# Tuning a minibinder against a Vibrio DUF3024 protein

The target, a DUF3024 domain-containing protein from Vibrio: MGLVSLLQKQIESRARAICEQRNRSLPAELGKATYEVTDNGVLFIKQHFLLDSTHCDYMLPVAKVQWDDERSAWLLSMPDESKEERWLPYPYLAQSHDLTAIMREVDKDPKSVFWDD

The starting design, a 94-residue minibinder: NSSAGFEIEARPAELIASNPRARLFDVPVILRVDGRERRLHVLAQYRLDPATGEWTFVEAIFPGLGRIVPDPEERKRLKERILRRVEAEVAKLL

Predicted complex (target, then binder):
């Protein structure tokens, strides 16, 4: 079992916990929190079921957390409102060696830029 | 001048999805403040009221508005202003 596999399990566990807590504590009308696994991190997404409860009509990109080998740090990105499917460094905590700090920033969203509530 | 508030322009609505009891509309919205223009697509759900046969507003999402207006109270007030324009555009199709 390699270090990369353990890091991936760790980030997935943290992402799952954030999404589950949001979905348990917030009204369904605000969307359903979820994440996708990437090669070196996770992509947080919010799903909206606007036509009926079985079909996702809109997927809002929320945040991207990626490990950067060159920097030996986690990178936190926010969506670029000016271009679809483009990401910008999150200026208030663009990188950190501390995954807990990164995930707390996504979870608490103190600048109201990730979850669009 | 950030205290002036937003000018709001709603563009023609488009029906983008439906079933016998629900309709989903896309309404493009342009927000203008301090010489800057920001664009978003408001997605508005309407449902058929079986008692009246009328299509009534249920809910909307405002993708990206939180990034434009981070303050929750200001954002709530702006959503209300945008929604009135959105409903007016959808009414033209109903």
């Amino acid at each position: 079992m390699g270090l990369v596999s353990l890091l991936q399990k760790q980030i997935e566990s943290r992402a799952r916990a954030i999404c589950e807590q949001r979905n348990r504590s917030l009204p369904a009308e605000l969307g359903k929190a979820t994440y996708e696994v990437t090669d070196n991190g996770v992509l947080f997404i919010k799903q909206h079921f606007l036509l009926d409860s079985t079909h996702c009509d809109y997927m809002l990109p929320v945040a991207k957390v990626q490990w950067d080998d060159e920097r030996s740090a986690w990178l936190l990105s926010m969506p670029d409102e000016s271009k679809e499917e483009r990401w910008l460094p999150y200026p208030y905590l663009a990188q950190s060696h501390d995954l807990t700090a990164i995930m707390r920033e996504v979870d608490k969203d103190p600048k109201s830029v990730f979850w669009d509530d | 001048n950030s205290s002036a508030g937003f000018e709001i322009e709603a563009r023609p609505a488009e029906l983008i999805a439906s079933n016998p009891r629900a309709r989903l509309f896309d309404v493009p919205v342009i927000l203008r403040v301090d010489g800057r223009e920001r664009r978003l697509h408001v997605l508005a759900q309407y449902r058929l009221d079986p008692a009246t046969g009328e299509w009534t507003f249920v809910e909307a999402i405002f993708p990206g508005l939180g990034r434009i207006v981070p303050d929750p109270e200001e954002r709530k007030r702006l959503k209300e202003r945008i929604l009135r324009r959105v409903e007016a555009e959808v009414a033209k199709l109903l």

The site had two neighbouring parts. In one, the binder's sheet laid Leu24, Leu43 and Ile61 against a largely hydrophobic patch around target Leu50 and Tyr58, while binder Gln45 hydrogen-bonded to the Leu50 backbone. In the other, a binder loop offered the backbone of Gly64 and Gly66 to target Asp116, and its Arg67 reached in among target Pro61, Pro79, Val113 and Phe114.

Every structure and binding outcome here is a computational prediction, and none comes from an assay.

## Trial 1

A17G and R21E were made together on the starting design. Binder Ala17, on the second strand, only grazed target Leu51, and Arg21 sat in a loop with no regular partner on the target. The prediction was that the pair may render the binder more potent than the starting design, and both mutations were carried forward.

Gly17 still grazed Leu51, and Glu21 found no steady partner either. The contacts did not explain the gain, and neither mutation could be credited alone.

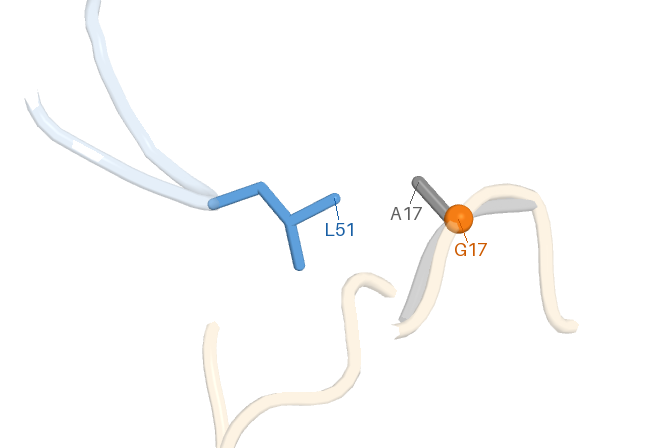
A17G near target Leu51, with the old side chain in gray, the new residue in orange and the target's residues in blue. Dashes in these pictures mark polar contacts in a single prediction; the text goes by what most predictions agree on, which may be fewer bonds.

## Trial 2

R67I replaced the binder's loop arginine, which hydrogen-bonded to the backbone of target Pro61, Val113 and Phe114 and lay against Pro79 and Val113. Per the model, binding moved sharply downward from the best design so far, and the mutation was dropped.

The variant could not be placed reliably on the target. Isoleucine is short and branched, and its side chain donates no hydrogen bonds, so it probably could not engage the backbone carbonyls as arginine had.

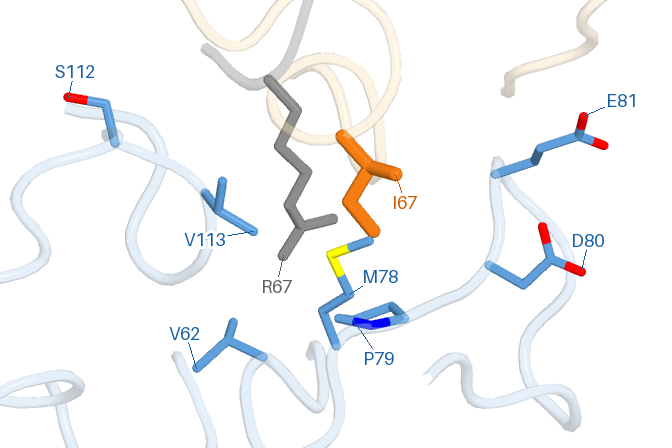
R67I, with target residues including Pro79, Glu81 and Val113.

## Trial 3

S18L put a larger, nonpolar side chain on the binder's second strand, where Ser18 had brushed target Leu51. In this model, it appeared to leave the binder worse at binding than the best design so far, so serine stayed.

No dependable binding geometry emerged. Leucine may have crowded the edge of the site, but so light an original contact offered little explanation.

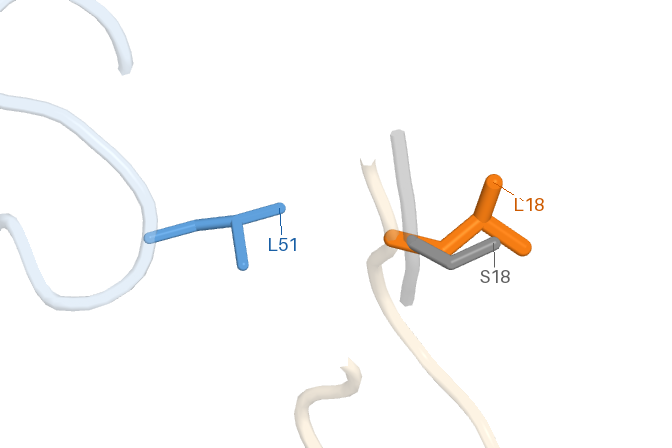
S18L beside target Leu51.

## Trial 4

A22M and I68L changed two peripheral binder residues. Ala22, on the third strand, just reached target Leu51, and Ile68, in the loop, just reached target Glu81. The pair came out as a predicted regression from the best design so far and was set aside.

The model was unsure how this variant docked. Methionine might have needed too much room, or leucine might have altered the loop next to binder Arg67, but their effects could not be separated.

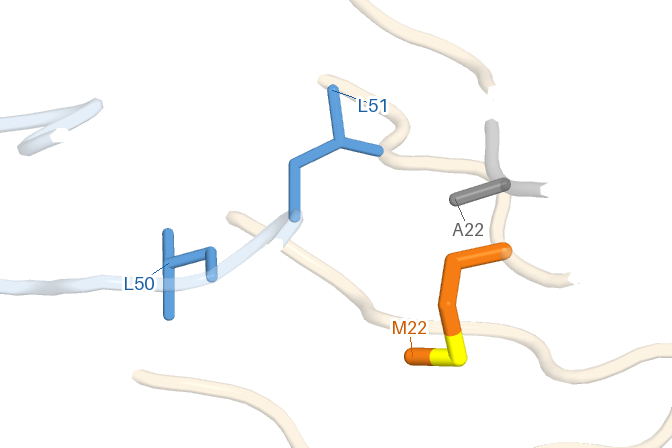
A22M with target Leu50 and Leu51.

## Trial 5

L24R and Q45V both fell on the binder's sheet. Leu24 rested on target Leu50 and Asp57, while Gln45 touched Leu50 and hydrogen-bonded to its backbone. Predicted affinity was greatly diminished versus the best design so far, and neither mutation was kept.

There was no trustworthy complex to inspect. Arginine brought a charge next to a hydrophobic target residue, and valine removed a side-chain hydrogen-bond donor. Either could have disturbed the fit around Leu50.

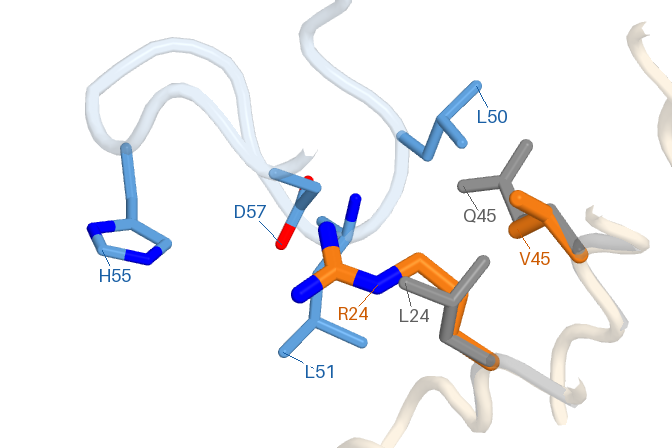
L24R and Q45V laid onto the earlier design's pose, with target Leu50, Leu51, His55 and Asp57.

## Trial 6

I61L exchanged one isomer for another on the binder's fifth strand, where Ile61 nestled against target His48, Leu50 and Tyr58. The calculation suggested that this may render the binder less potent than the best design so far, and isoleucine was retained.

The variant's placement was uncertain. Since the two side chains have much the same volume and hydrophobicity, shape was the likelier cause. Isoleucine's branch near the backbone suits a strand and may also have fitted this patch more closely.

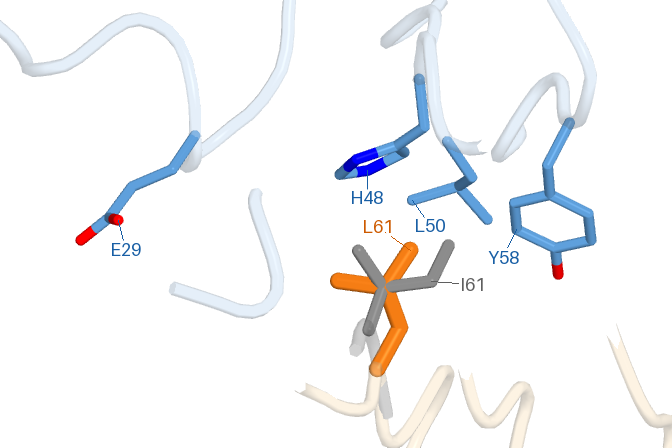
I61L among target Glu29, His48, Leu50 and Tyr58.

## Trial 7

R67M put a long, flexible, neutral side chain in place of the binder arginine that bonded to the backbone of target Pro61, Val113 and Phe114. Modelled binding moved far below that of the best design so far, and the mutation was discarded.

No convincing pose was found. Methionine can mimic arginine's hydrocarbon stem but not its guanidinium tip, which suggested that nonpolar contact alone was insufficient here.

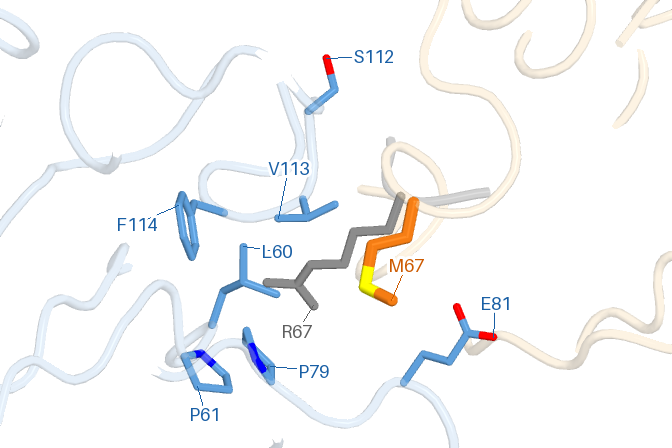
R67M superimposed on the earlier design's pose, with target residues including Pro61, Pro79, Val113 and Phe114.

## Trial 8

P63K and R67E altered the binder loop at two points. Pro63 leaned on target Tyr58, and Arg67 held the target backbone at Pro61, Val113 and Phe114. In this model, the pair appeared to leave the binder much worse at binding than the best design so far, and it was not adopted.

The complex could not be modelled with confidence. Glutamate cannot donate hydrogen bonds to carbonyls and may have been repelled by nearby target Glu81. Losing the proline could also have loosened the loop.

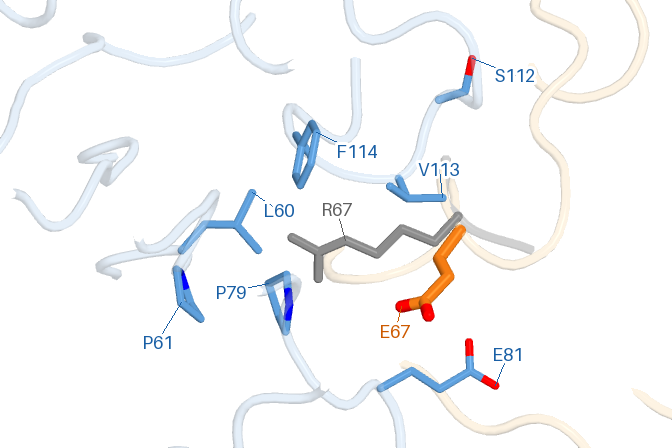
R67E laid onto the earlier design's pose, near target Pro61, Glu81, Val113 and Phe114.

## Trial 9

Q45T shortened the residue on the binder's fourth strand that touched target Leu50 and hydrogen-bonded to its backbone. This was a predicted improvement on the best design so far, and it was carried forward with A17G and R21E.

Thr45 kept the hydrogen bond, though it no longer packed against Leu50. Threonine's preference for strands may have helped, as may making the same bond with a less flexible side chain.

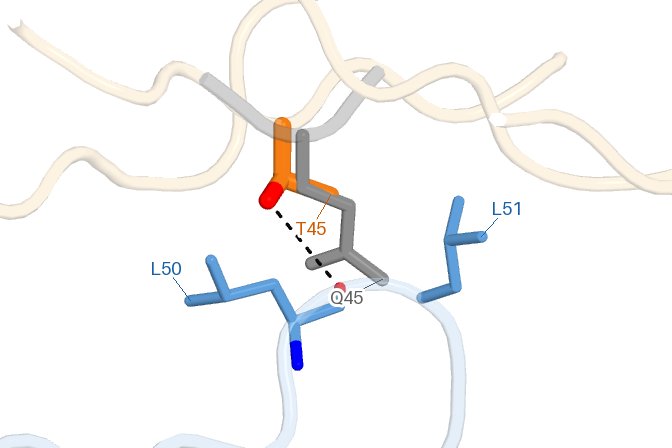
Q45T next to target Leu50 and Leu51.

## Trial 10

T45K changed the same binder position again, replacing the threonine bonded to the backbone of target Leu50. Computed affinity improved greatly over the best design so far, and Lys45 was carried forward.

Lysine both bonded to that backbone and packed against Leu50. Elsewhere, binder Arg38 came to rest on target Glu81, binder Arg39 formed a backbone-to-backbone hydrogen bond with Glu81, and binder His41 met target Tyr58. Binder Leu43 lost its contact with Leu50, and Arg67 its bond to the backbone of target Val113.

Glutamine had also combined bonding and packing, so that combination alone was an unlikely explanation. Lysine's reach or charge may have let the fourth strand seat more favorably.

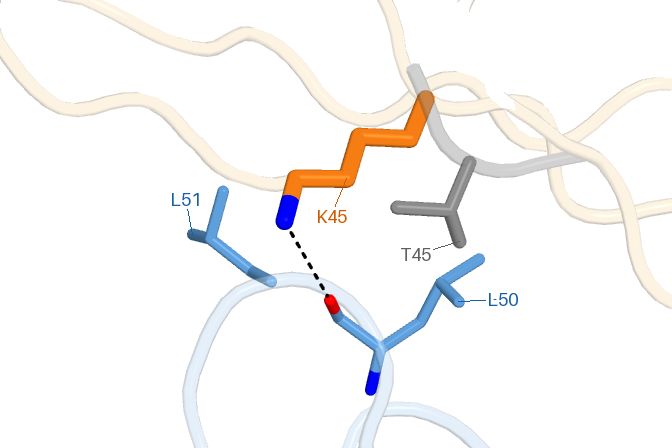
T45K next to target Leu50 and Leu51.

## Trial 11

S18E was paired with R67F. Binder Ser18 skimmed target Leu51. Binder Arg67 by now lay against target Leu60, Pro79, Val113, Phe114 and Asp116, bonded to the backbone of Pro61 and Phe114, and formed a salt bridge with Glu81. The model indicated that the pair may render the binder far less potent than the best design so far, and both were dropped.

The binder shifted on the target. Glu18 still skimmed Leu51, but Phe67 packed only against target Met78. Binder Leu43 regained target Leu50, while the contacts that Arg38, Arg39 and His41 had gained in trial 10 disappeared. Loss of the arginine's network was a plausible cause, although this trial did not isolate it.

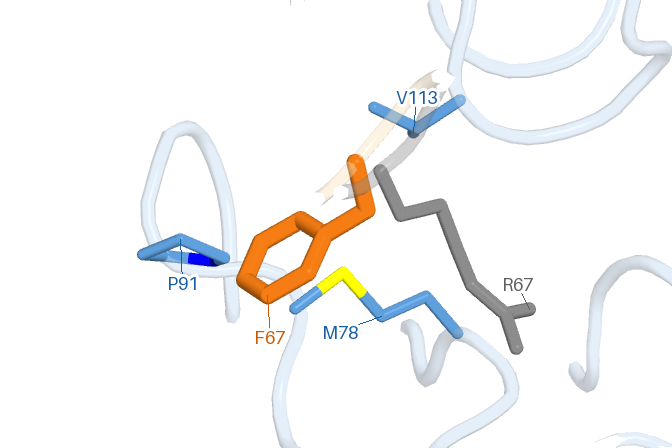
R67F with the old binder laid onto the new pose, showing target Met78, Pro91 and Val113.

## Trial 12

G64R added a long, charged side chain to the binder loop, at a glycine whose backbone hydrogen-bonded to target Asp116. Per the model, binding moved steeply downward relative to the best design so far, so glycine remained.

Arg64 kept the Asp116 bond, lay against target Leu60 and Pro79, and bonded to the backbone of target Pro61. Binder Leu43, Ile61 and Arg67 also picked up contacts. However, binder Leu24 left target Leu51, Arg38 stopped packing against target Glu81, and Arg39 lost its backbone bond there. The new arginine occupied surface that Arg67 already used, and accommodating it may have unseated the sheet.

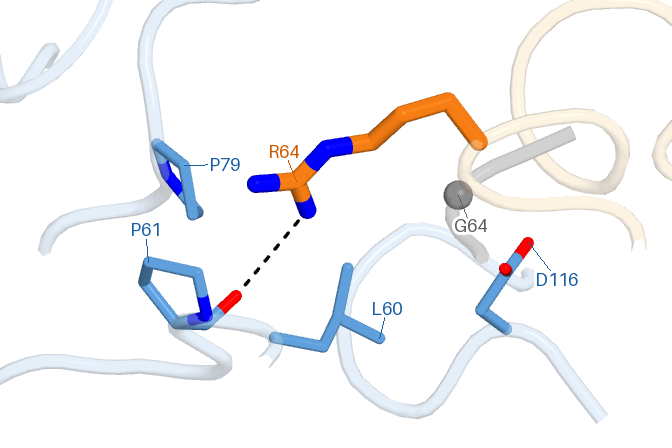
G64R with target Leu60, Pro61, Pro79 and Asp116.

## Trial 13

L78V shortened a leucine in the binder's helix that had no persistent contact with the target. In this model, it appeared to leave the binder much worse at binding than the best design so far, and it was rejected.

Val78 had no steady target contact either, so the interface gave no explanation. Valine is smaller and less comfortable in a helix, and it may have disturbed the fold supporting the binding surface.

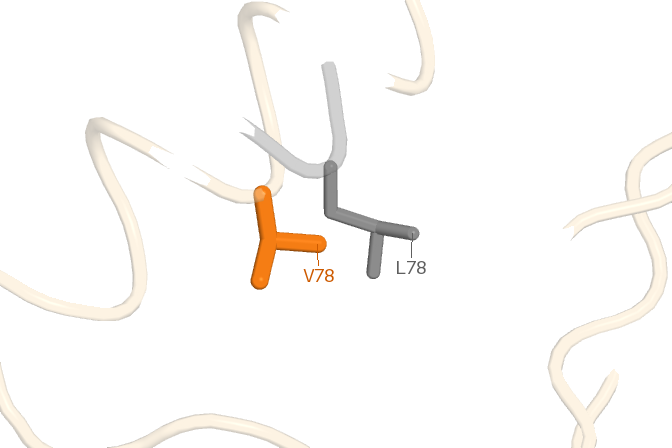
L78V in the binder, with no target residue near enough to be drawn.

## Trial 14

R39K and K45F both lay on the binder's fourth strand. Arg39 made the main-chain hydrogen bond with target Glu81, and Lys45 lay along target Leu50 and bonded to its backbone. The result was a large predicted regression from the best design so far, and neither was kept.

The model settled on no reliable arrangement. Lysine at 39 could in principle preserve a main-chain bond, whereas phenylalanine at 45 has no side-chain donor. That made K45F the likelier culprit, though it was not tested alone.

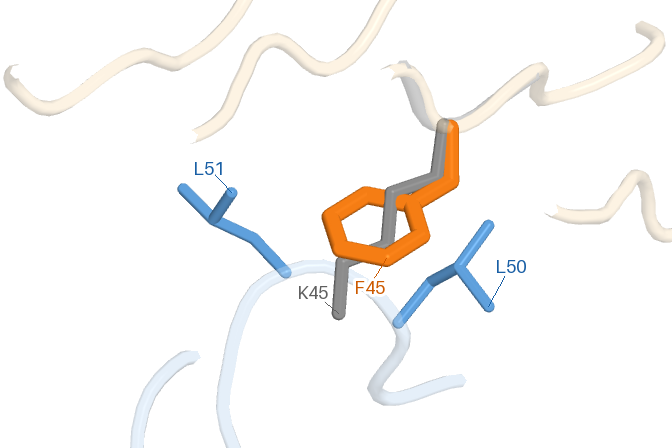
K45F superimposed on the earlier design's pose, beside target Leu50 and Leu51.

## Trial 15

R67F was made on its own, replacing the binder arginine that bonded to the backbone of target Pro61 and Phe114 and paired with Glu81. Predicted affinity was greatly diminished versus the best design so far, and arginine stayed.

Phe67 lay against target Met78, Pro79 and Val113 but made none of those polar interactions. Binder Arg75 gained a bond to the backbone of target Ser112 and a salt bridge with Asp116, and binder Leu43 returned to target Leu50. Meanwhile, binder Leu24, Arg39 and His41 lost their respective contacts with target Leu51, Glu81 and Tyr58. R67F thus sufficed for a large predicted loss without S18E, probably because aromatic packing could not replace the arginine's polar network.

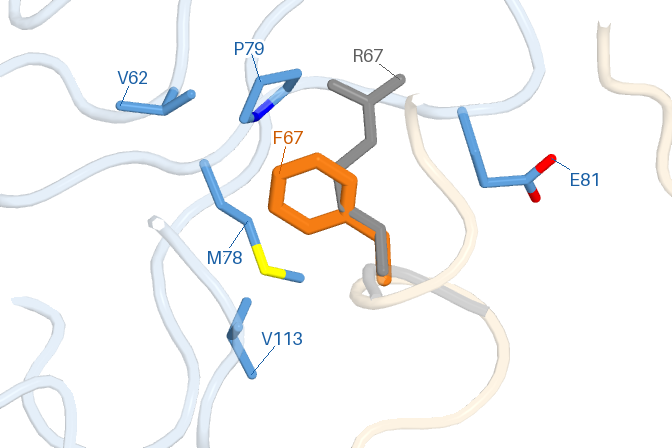
R67F with the old binder laid onto the new pose, near target Met78, Pro79, Glu81 and Val113.

## Trial 16

E87K reversed a charge on the binder's helix, where Glu87 had no lasting contact with the target. By the model's estimate, it may leave the binder about as potent as the best design so far, and it was not carried forward.

Lys87 likewise found no regular partner, consistent with a position where charge mattered little to the interface.

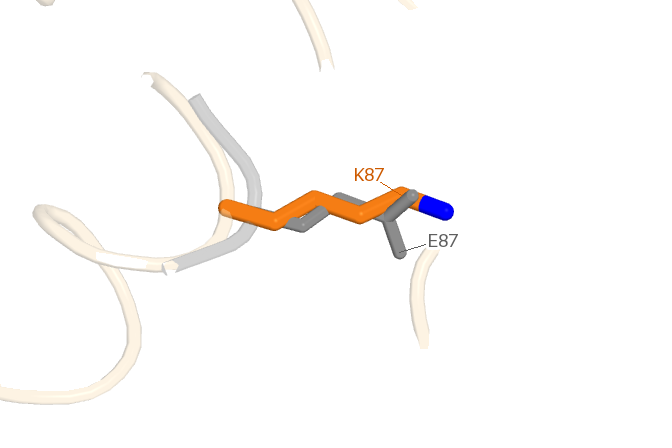
E87K in the binder, with no target residue close enough to appear.

## Trial 17

A22N and G66S introduced two small polar side chains. Binder Ala22 lightly touched target Leu51, and the backbone of binder Gly66 hydrogen-bonded to target Asp116. Per the model, binding moved downward from the best design so far, and the pair was left out.

Asn22 bonded to the Leu51 backbone. Ser66 kept the main-chain bond to Asp116, added hydrogen bonding and packing with that residue, and bonded to the backbone of target Ser112. Binder Leu43, Ile61 and Arg67 gained contacts too. Yet binder Leu24 lost target Leu51, Arg39 lost target Glu81, and His41 lost target Tyr58. The local gains may have come at the cost of the sheet's seating, though neither mutation could be singled out.

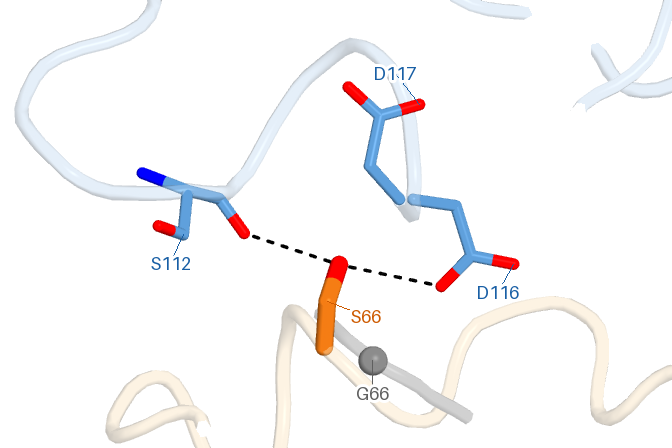
G66S with target Ser112, Asp116 and Asp117.

## The best design and what the target wants

The overall best was the design from trial 10: NSSAGFEIEARPAELIGSNPEARLFDVPVILRVDGRERRLHVLAKYRLDPATGEWTFVEAIFPGLGRIVPDPEERKRLKERILRRVEAEVAKLL

It differed from the start by A17G, R21E and Q45K. It was predicted to bind far better than the starting design, with a confidently modelled interface.

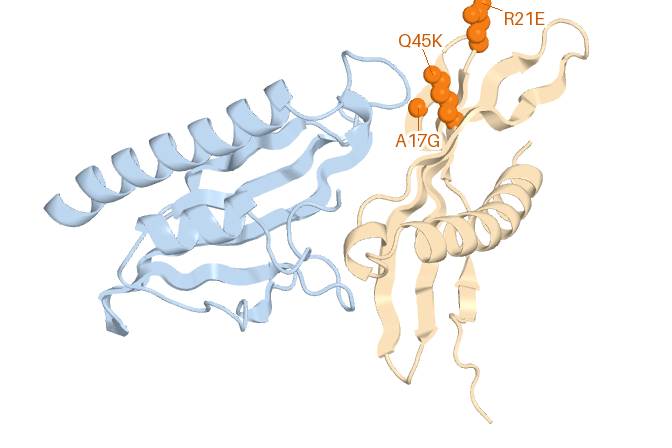
The whole final complex, with the target in pale blue, the binder in pale orange and the side chains that differ from the start as orange spheres.

The predictions favored arginine at binder position 67, where it could pack near target Pro79, donate hydrogen bonds to the backbone of Pro61 and Phe114, and pair with Glu81. Isoleucine, methionine and phenylalanine each caused a large predicted loss alone. The preceding loop fared best as it began, with Pro63 against target His48, Tyr58 and Leu60, and the backbone of Gly64, Leu65 and Gly66 bonded to target Asp116.

On the sheet, the predictions favored a hydrogen-bond donor at position 45 for the backbone of target Leu50, with lysine well ahead of threonine and threonine ahead of glutamine. Nonpolar Leu24, Leu43 and Ile61 covered the target's Leu50 and Tyr58 patch, and isoleucine was preferred to leucine at 61. Binder His41 met target Tyr58 and Glu84, while the Arg39 backbone bonded to that of target Glu81. Every variant seen to lose that bond had weaker predicted binding, whatever contacts it gained.

The predictions argued against replacing Arg67, putting a bulky residue such as arginine at 64 or leucine at 18, or trimming helix residue Leu78 to valine. They favored a binder that keeps its nonpolar patch closely fitted and offers hydrogen-bond donors to the target's exposed backbone.